The target is a methyltransferase type 12 domain-containing protein from Candidatus Zambryskibacteria.

Target sequence: MYSSETFYSRFAKSYAQYATTKQAYLSSVNTFIKQEAGTVKTMVDVGSGDGKRSKEIANLLGIDNFTLIDNSDGMVNLSKNIPGATILKDDISNAEFKLENKYDVVLCLWNVLSHIVFDRRVTALKNLASLVNDKGFIFLDVNNRYNAVHYGIKATLKNICKDILTPKISNGDFELNINTDQGQINTIVHIFNPNETKHLFKLAGLKVLKMEIIDYKTGEEKNNFWSGQLVYKLAKI

Starting nanobody, numbered sequentially along the chain: DVQLQASGGGSVQAGGSLRLSCVASQNIDSFIFMGWYRQVPGSQRERVALIIILSTFYAGSVEGRFTISRDNAKNSIYLQMNNLKPEDSAVYYCRALGFDTYWGQGTQVTVSS

Backbone model:
């Protein structure tokens, strides 16, 4: 088990830099979605935050009216003024989640899955699957604990070796300390590995149609698991 | 779609050497790791040597005697096995981990006293 100080020190620096340098990655993911979605008419963004990126993606796809789902009152309020958005407060990880609408494109982007505790991950993915039309797609990205370019070679080797020698679900759980003007906020996030996500998608009835490995700083598409985060195009089985 | 082809097994006297090869059907930089495992009948496969990025790792029983290496141009990894002992006799398998786990077919190593 990693000490919180060791993990926090690495993640605090990367997280602060991530907050200032992430635009190239986010733009690359949006481009992937545009290229892979095809002709589509309806979209829902789950974990949409303030909805600004959701509007950008909707524009790229030519969608004038779209749905935003977030479980935070603050984010729901911030997204009220997004043109064309229908905003719902709900929790995709909740077993009682139910929405009868179906969409051509379901988005679950940028750290949404990482904040869902283990016991609710399959449920969250099944709820995402329930939102997609038969011919529609889910687009989802996760942070990859094997991304040596972002997390460093030593941390990555420890993660790989730990997954080989002492495999546990909690191997991907890391404490994150965020400094704000009003003090330090502590949380636990889950950083995935590629095989873990494949297993979760299968349990949720989802198949991987395409996976991209994208450099977290530059947005460049990569050909190895050590150099990028994981971006998925999924469909119902 | 990924194919791993292992070769180089055989029979040797104790103290001898063998070199195993594993050729992948794709660029080996695309894998998270590659390595060699071995199995005697009735036992689980045991890890022998791994190459992860540029780092190598060995089982204690083979450290100092075995060397894993890679040749990216040939899409291959190798296991140089020196000072072989009868307890090294096993079927040796190469493994690659990418999005899936891939195994080669085994190659028999037999070390006689």
């Amino acid at each position: 088990m990693y000490s919180s100080e060791t993990f926090y020190s690495r993640f605090a620096k990367s997280y602060a830099q991530y907050a200032t340098t992430k635009q190239a990655y986010l733009s690359s993911v949006n481009t992937f979605i545009k290229q892979e979605a095809g002709t589509v008419k309806t979209m829902v963004d789950v974990g949409s935050g303030d909805g600004k990126r959701s509007k950008e993606i909707a524009n790229l796809l030519g969608i004038d009216n779209f749905t935003l789902i977030d479980n935070s009152d603050g984010m729901v309020n911030l997204s009220k003024n997004i043109p064309g958005a229908t905003i719902l407060k709900d929790d995709i990880s909740n077993a009682e989640f139910k929405l009868e609408n179906k969409y051509d494109v379901v988005l679950c982007l940028w750290n949404v899955l990482s904040h869902i505790v283990f016991d609710r991950r399959v449920t969250a993915l099944k709820n995402l699957a329930s939102l997609v039309n038969d011919k529609g797609f889910i687009f989802l990205d996760v942070n990859n604990r094997y991304n040596a370019v972002h997390y460093g070679i030593k941390a990555t080797l420890k993660n790989i070796c730990k997954d080989i020698l002492t495999p546990k679900i909690s191997n991907g759980d890391f404490e994150l300390n965020i400094n704000t003007d009003q003090g330090q906020i502590n949380t636990i996030v889950h950083i995935f590995n590629p095989n873990e996500t494949k297993h979760l998608f299968k349990l949720a009835g989802l198949k991987v149609l395409k996976m991209e490995i994208i450099d977290y700083k530059t947005g460049e598409e990569k050909n190895n698991f050590w150099s990028g985060q994981l971006v998925y195009k999924l469909a119902k089985i | 779609d990924v194919q791993l082809q292992a070769s180089g097994g055989g029979s040797v006297q104790a103290g001898g050497s063998l070199r195993l090869s594993c050729v992948a059907s794709q660029n080996i930089d695309s894998f998270i790791f590659m390595g060699w495992y071995r199995q005697v009948p009735g036992s689980q496969r045991e890890r022998v040597a791994l190459i992860i990025i540029l780092s190598t790792f060995y089982a204690g029983s083979v450290e100092g005697r075995f060397t894993i290496s890679r040749d990216n141009a040939k899409n291959s990894i190798y296991l140089q096995m020196n000072n072989l002992k009868p307890e090294d006799s096993a079927v040796y398998y190469c493994r690659a981990l990418g999005f899936d786990t891939y195994w080669g077919q085994g190659t028999q190593v037999t070390v006689s006293s």

Every structure and binding change described here is computed by a model rather than measured.

Round 1 tries Phe31→Val in the nanobody's CDR1, and the takeaway is that predicted binding deteriorates sharply. Phe31 only grazes the target's Trp226, yet with valine the model cannot place the nanobody reliably. So light a contact does not explain the loss, though the aromatic ring may help shape the loop. The starting design remains the running best.

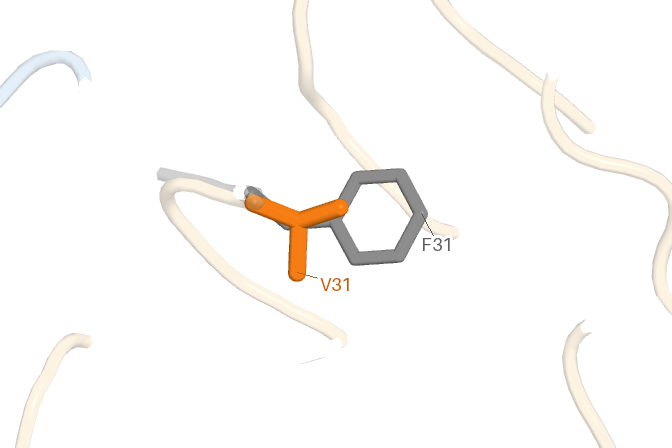
Phe31→Val is shown with the old side chain in gray and the new one in orange, with no target residue (blue in these close-ups) near enough to be drawn. Here and below, any dashes link polar atoms that lie close in one sampled model; only those that persist from model to model count as bonds in the text.

For Ile32→Tyr in round 2, predicted binding is much lower. This CDR1 isoleucine nestles against the target's Tyr146, Ile160, Pro194 and Phe225, while its backbone hydrogen-bonds to Trp226. The tyrosine variant has no dependable binding geometry, perhaps because a rigid ring with a polar tip fits this hydrophobic patch poorly.

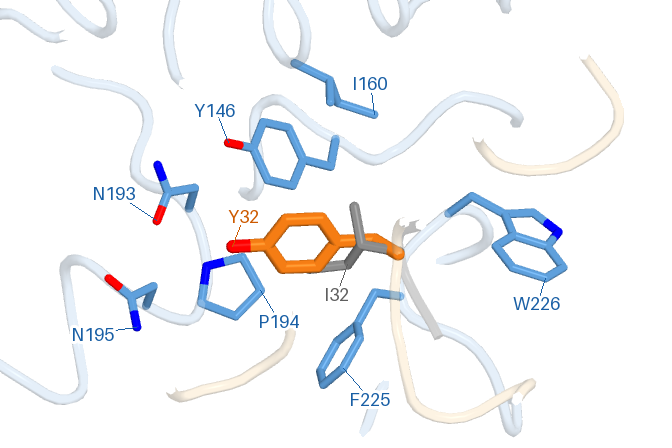
Ile32→Tyr is shown among target residues including Tyr146, Ile160, Pro194, Phe225 and Trp226.

In round 3, Phe33→Asn appears highly detrimental to predicted binding. Phe33, also in CDR1, rests on the target's helical Ile164, and with asparagine the complex becomes uncertain. A small polar amide probably cannot replace the nonpolar surface of the ring.

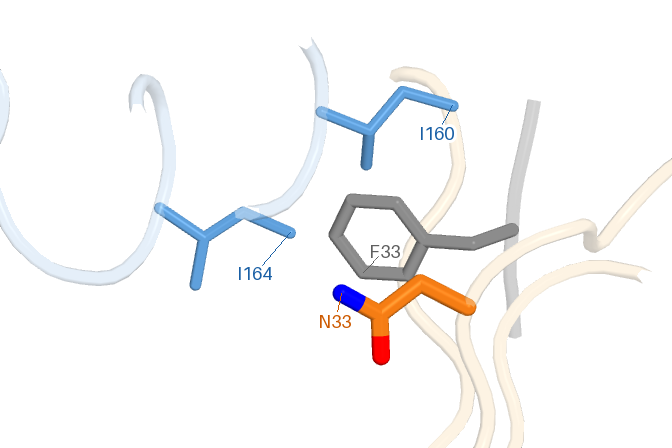
Phe33→Asn is shown with the target's Ile160 and Ile164.

Swapped into the running best in round 4, Asp29→Ser severely impairs modelled binding. Asp29 lies in CDR1 and just brushes the target's Asn224 and Trp226. Serine leaves the model unsure where the nanobody sits, an effect these marginal contacts do not account for.

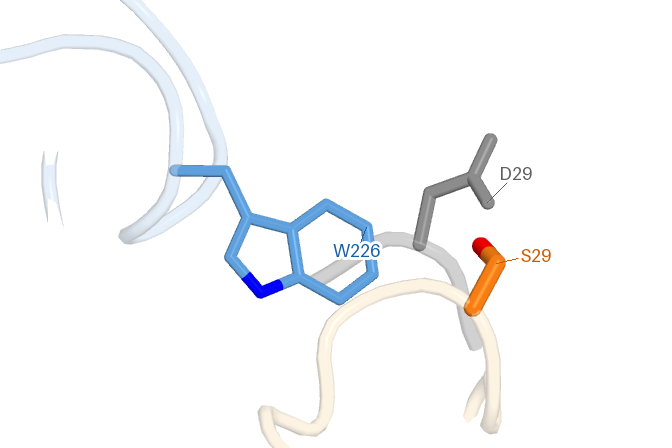
Asp29→Ser is shown near the target's Trp226.

Here's the takeaway for Ile32→Trp in round 5: predicted binding falls steeply. Isoleucine's contacts with the target patch around Tyr146 and Phe225 give way to an unsettled interface. Tryptophan is largely nonpolar but much bulkier, which suggests that hydrophobicity helps here only in a side chain of suitable size.

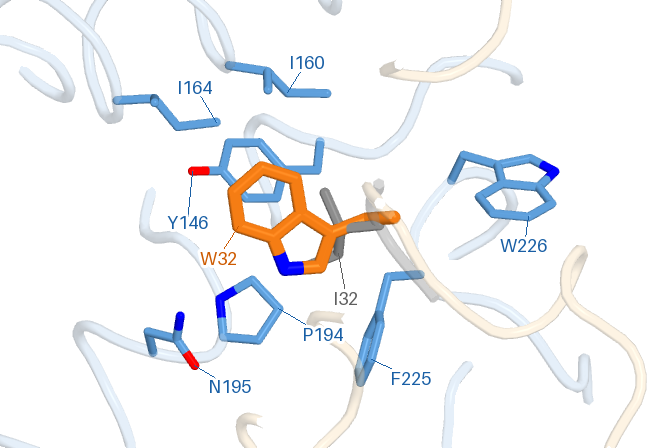
Ile32→Trp is shown with target residues including Tyr146, Ile160, Ile164, Pro194 and Phe225.

For Ile32→Arg in round 6, computed binding is far lower. No convincing complex emerges, plausibly because arginine brings a long, charged side chain to the nonpolar target surface that isoleucine covers. Tyrosine, tryptophan and arginine are all larger than isoleucine, so limited space could explain all three results.

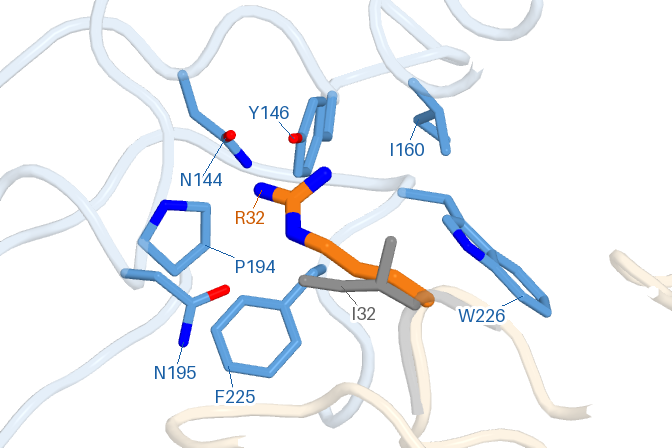
Ile32→Arg is overlaid on the earlier design's pose, with target residues including Asn144, Tyr146, Ile160 and Phe225.

Round 7 moves to CDR2, where Ile53→Pro appears very damaging to predicted binding. Ile53 lies against the target's Ile153 and Trp226, whereas the proline variant cannot be positioned with any certainty. Proline has less reach and restricts the backbone, so it may both give up packing and distort the loop.

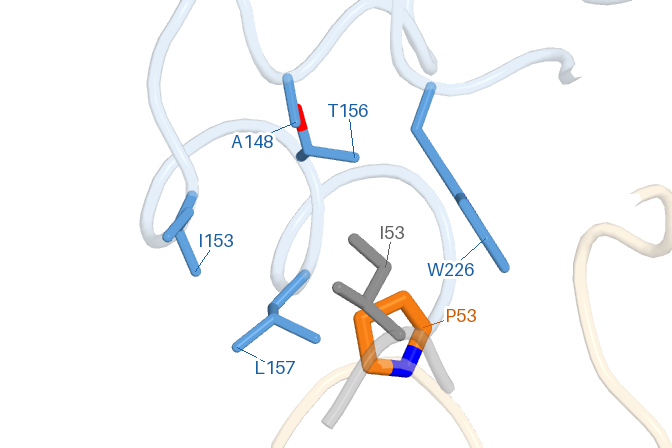
Ile53→Pro is shown with the target's Ala148, Ile153, Thr156, Leu157 and Trp226.

Introduced into the running best in round 8, Ile52→Val weakens predicted binding. At this CDR2 position, both side chains touch Leu157 and Ile160 on the target's helix. Valine is one carbon smaller and probably fills the space less snugly, a reminder that keeping the same partners need not mean keeping the same fit.

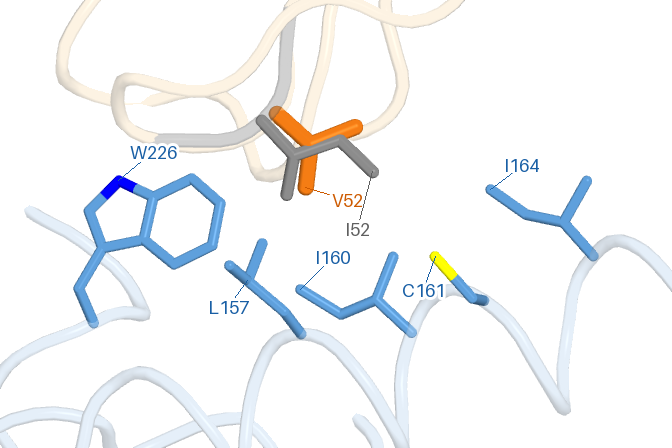
Ile52→Val is shown with the target's Leu157, Ile160, Cys161, Ile164 and Trp226.

The takeaway for Asp29→Asn in round 9 is that predicted binding improves. Like aspartate, asparagine only skims the target's Asn224 and Trp226. Elsewhere, the nanobody's Ile53 loses contact with the target's Ile153, and its Asp100 stops packing against the target's Lys198 but keeps their salt bridge.

These contacts do not explain the gain. One possibility is that asparagine sheds an unhelpful charge while preserving a shape and hydrogen-bonding geometry that serine could not supply. The mutation is carried forward in the new running best.

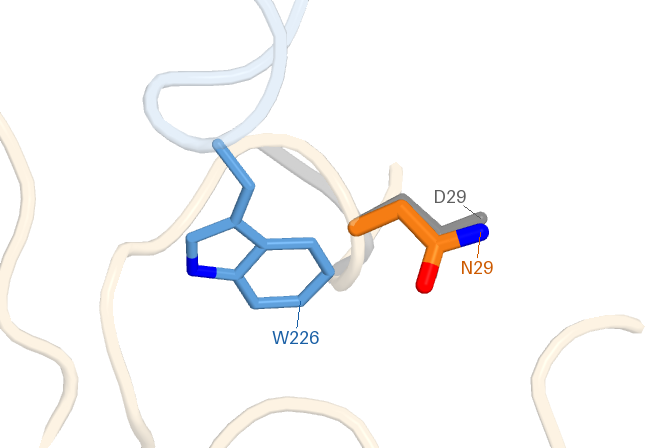
Asp29→Asn is shown beside the target's Trp226.

For Ile52→Thr in round 10, modelled binding is much lower. Isoleucine's packing against the target's Leu157 and Ile160 gives way to a complex the model cannot resolve. Threonine resembles valine in size but has a hydroxyl in place of a methyl, so its heavier penalty suggests that this position needs nonpolar character as well as volume.

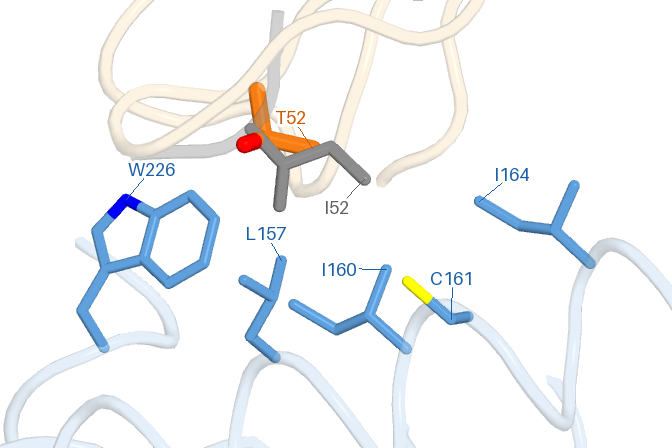
Ile52→Thr is shown with the target's Leu157, Ile160, Cys161, Ile164 and Trp226.

In round 11, Asp100→Tyr appears strongly detrimental to computed binding. Asp100, in CDR3, forms a salt bridge with the target's Lys198, and the tyrosine variant finds no trustworthy placement. The lost negative charge is a likely cause, although the added bulk could also contribute.

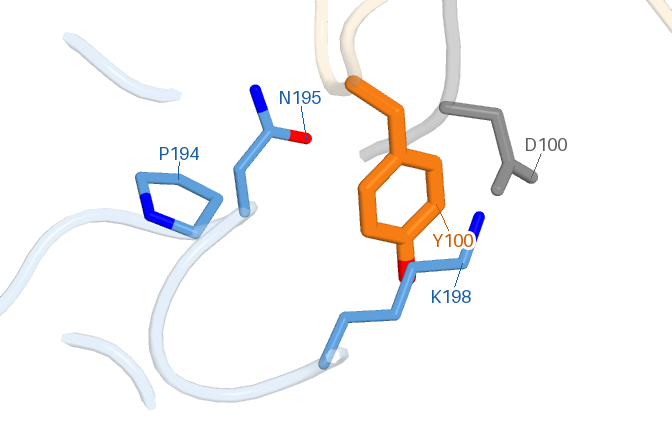
Asp100→Tyr is shown with the target's Pro194, Asn195 and Lys198.

Swapped into the running best in round 12, Asn29→Val greatly impairs predicted binding. Valine keeps the same glancing contact with the target's Asn224 and Trp226, and the nanobody's Asp100 even regains its packing against the target's Lys198, so the contacts offer no explanation. Taken with the serine result, this hints that CDR1 prefers the shape shared by aspartate and asparagine, both of which often support turns.

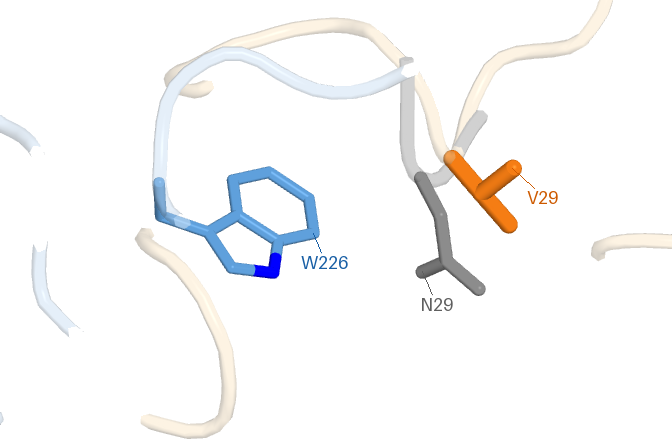
Asn29→Val is shown near the target's Trp226.

Here's the takeaway for Ile53→Met in round 13: predicted binding improves. In the running best, Ile53 contacts the target's Leu157 and Trp226, and methionine keeps both while adding Thr156. Its longer, flexible side chain probably follows the helix surface more closely while remaining nonpolar.

CDR3 also recovers contacts seen in the starting design: Leu97 meets the target's Asn195, and the backbone of Gly98 hydrogen-bonds to that same residue. Some of the benefit may therefore come from how the whole nanobody settles. Met53 joins Asn29 in the running best.

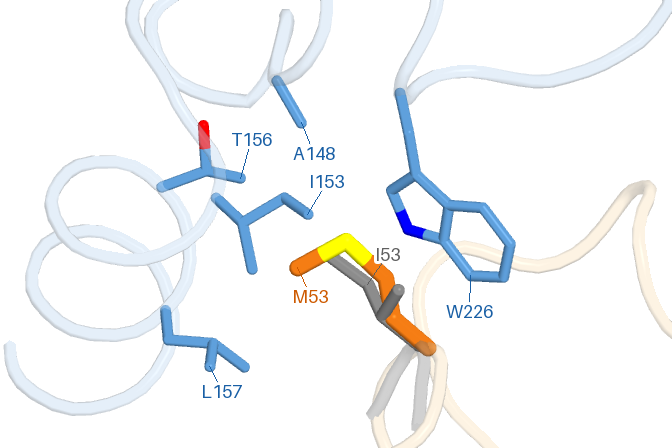
Ile53→Met is shown with the target's Ala148, Ile153, Thr156, Leu157 and Trp226.

For Asp100→Ala in round 14, expected binding is far lower. Alanine touches the target's Lys198 but cannot form the salt bridge, and the backbone hydrogen bond from the nanobody's Gly98 to the target's Asn195 disappears too. Since small and large neutral replacements both fare badly, charge is probably what matters at this position.

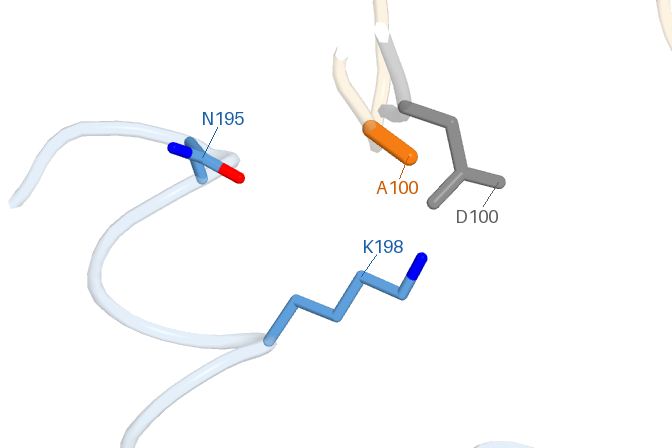
Asp100→Ala is shown with the target's Asn195 and Lys198.

In round 15, Thr56→Ala appears essentially inconsequential for predicted binding. Neither side chain at this CDR2 position makes a consistent contact with the target, which may be why the swap is tolerated. The running best keeps threonine.

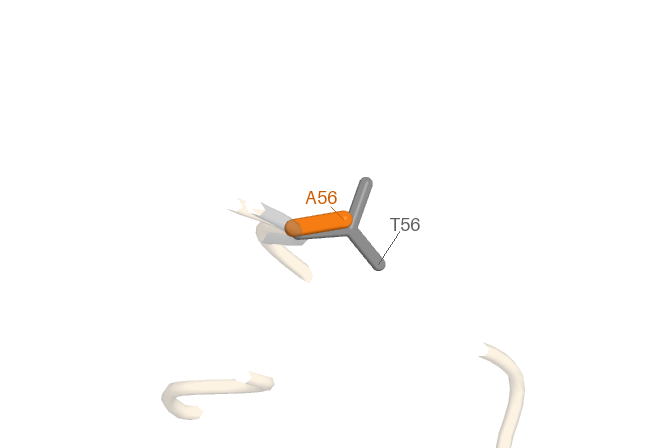
Thr56→Ala is shown with no target residue close enough to be drawn.

The best design overall is Asp29→Asn/Ile53→Met. It is predicted to bind far better than the starting nanobody, and its interface is modelled with confidence.

Final sequence: DVQLQASGGGSVQAGGSLRLSCVASQNINSFIFMGWYRQVPGSQRERVALIIMLSTFYAGSVEGRFTISRDNAKNSIYLQMNNLKPEDSAVYYCRALGFDTYWGQGTQVTVSS

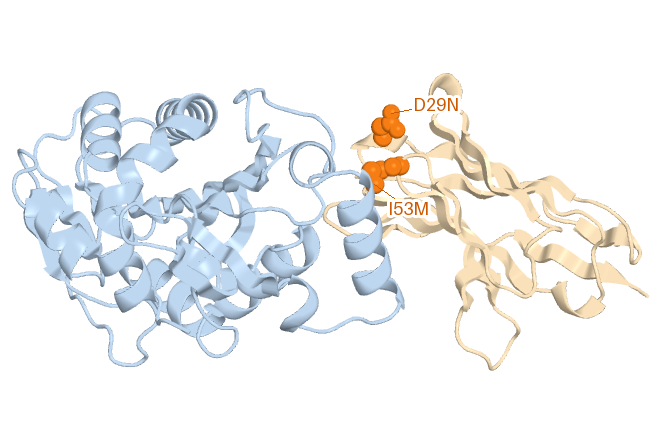
The whole final complex is shown with the target in pale blue, the nanobody in pale orange and the side chains from Asp29→Asn/Ile53→Met as orange spheres.

The predictions favor a binder that lays well-fitted nonpolar side chains across the target's helical Leu157, Ile160 and Ile164 and its nearby aromatic loop residues. On the nanobody, that means isoleucine at 32 and 52, phenylalanine at 33 and the longer reach of methionine at 53. In CDR3, they favor a negative charge at 100 to pair with the target's Lys198. The neighboring Gly98 and Phe99 hydrogen-bond through their backbones to the target's Asn195, and the Phe99 side chain lies against the target's Pro194, Lys198, Val208, Met211 and Tyr232, although no mutation tests either position.

At the edge of the interface, the predictions prefer asparagine at nanobody position 29 and phenylalanine at 31, so a light contact is no guarantee that a residue is free to change. They argue against larger side chains at 32, smaller or polar ones at 33 and 52, proline at 53, serine or valine at 29, valine at 31, and loss of the charge at 100.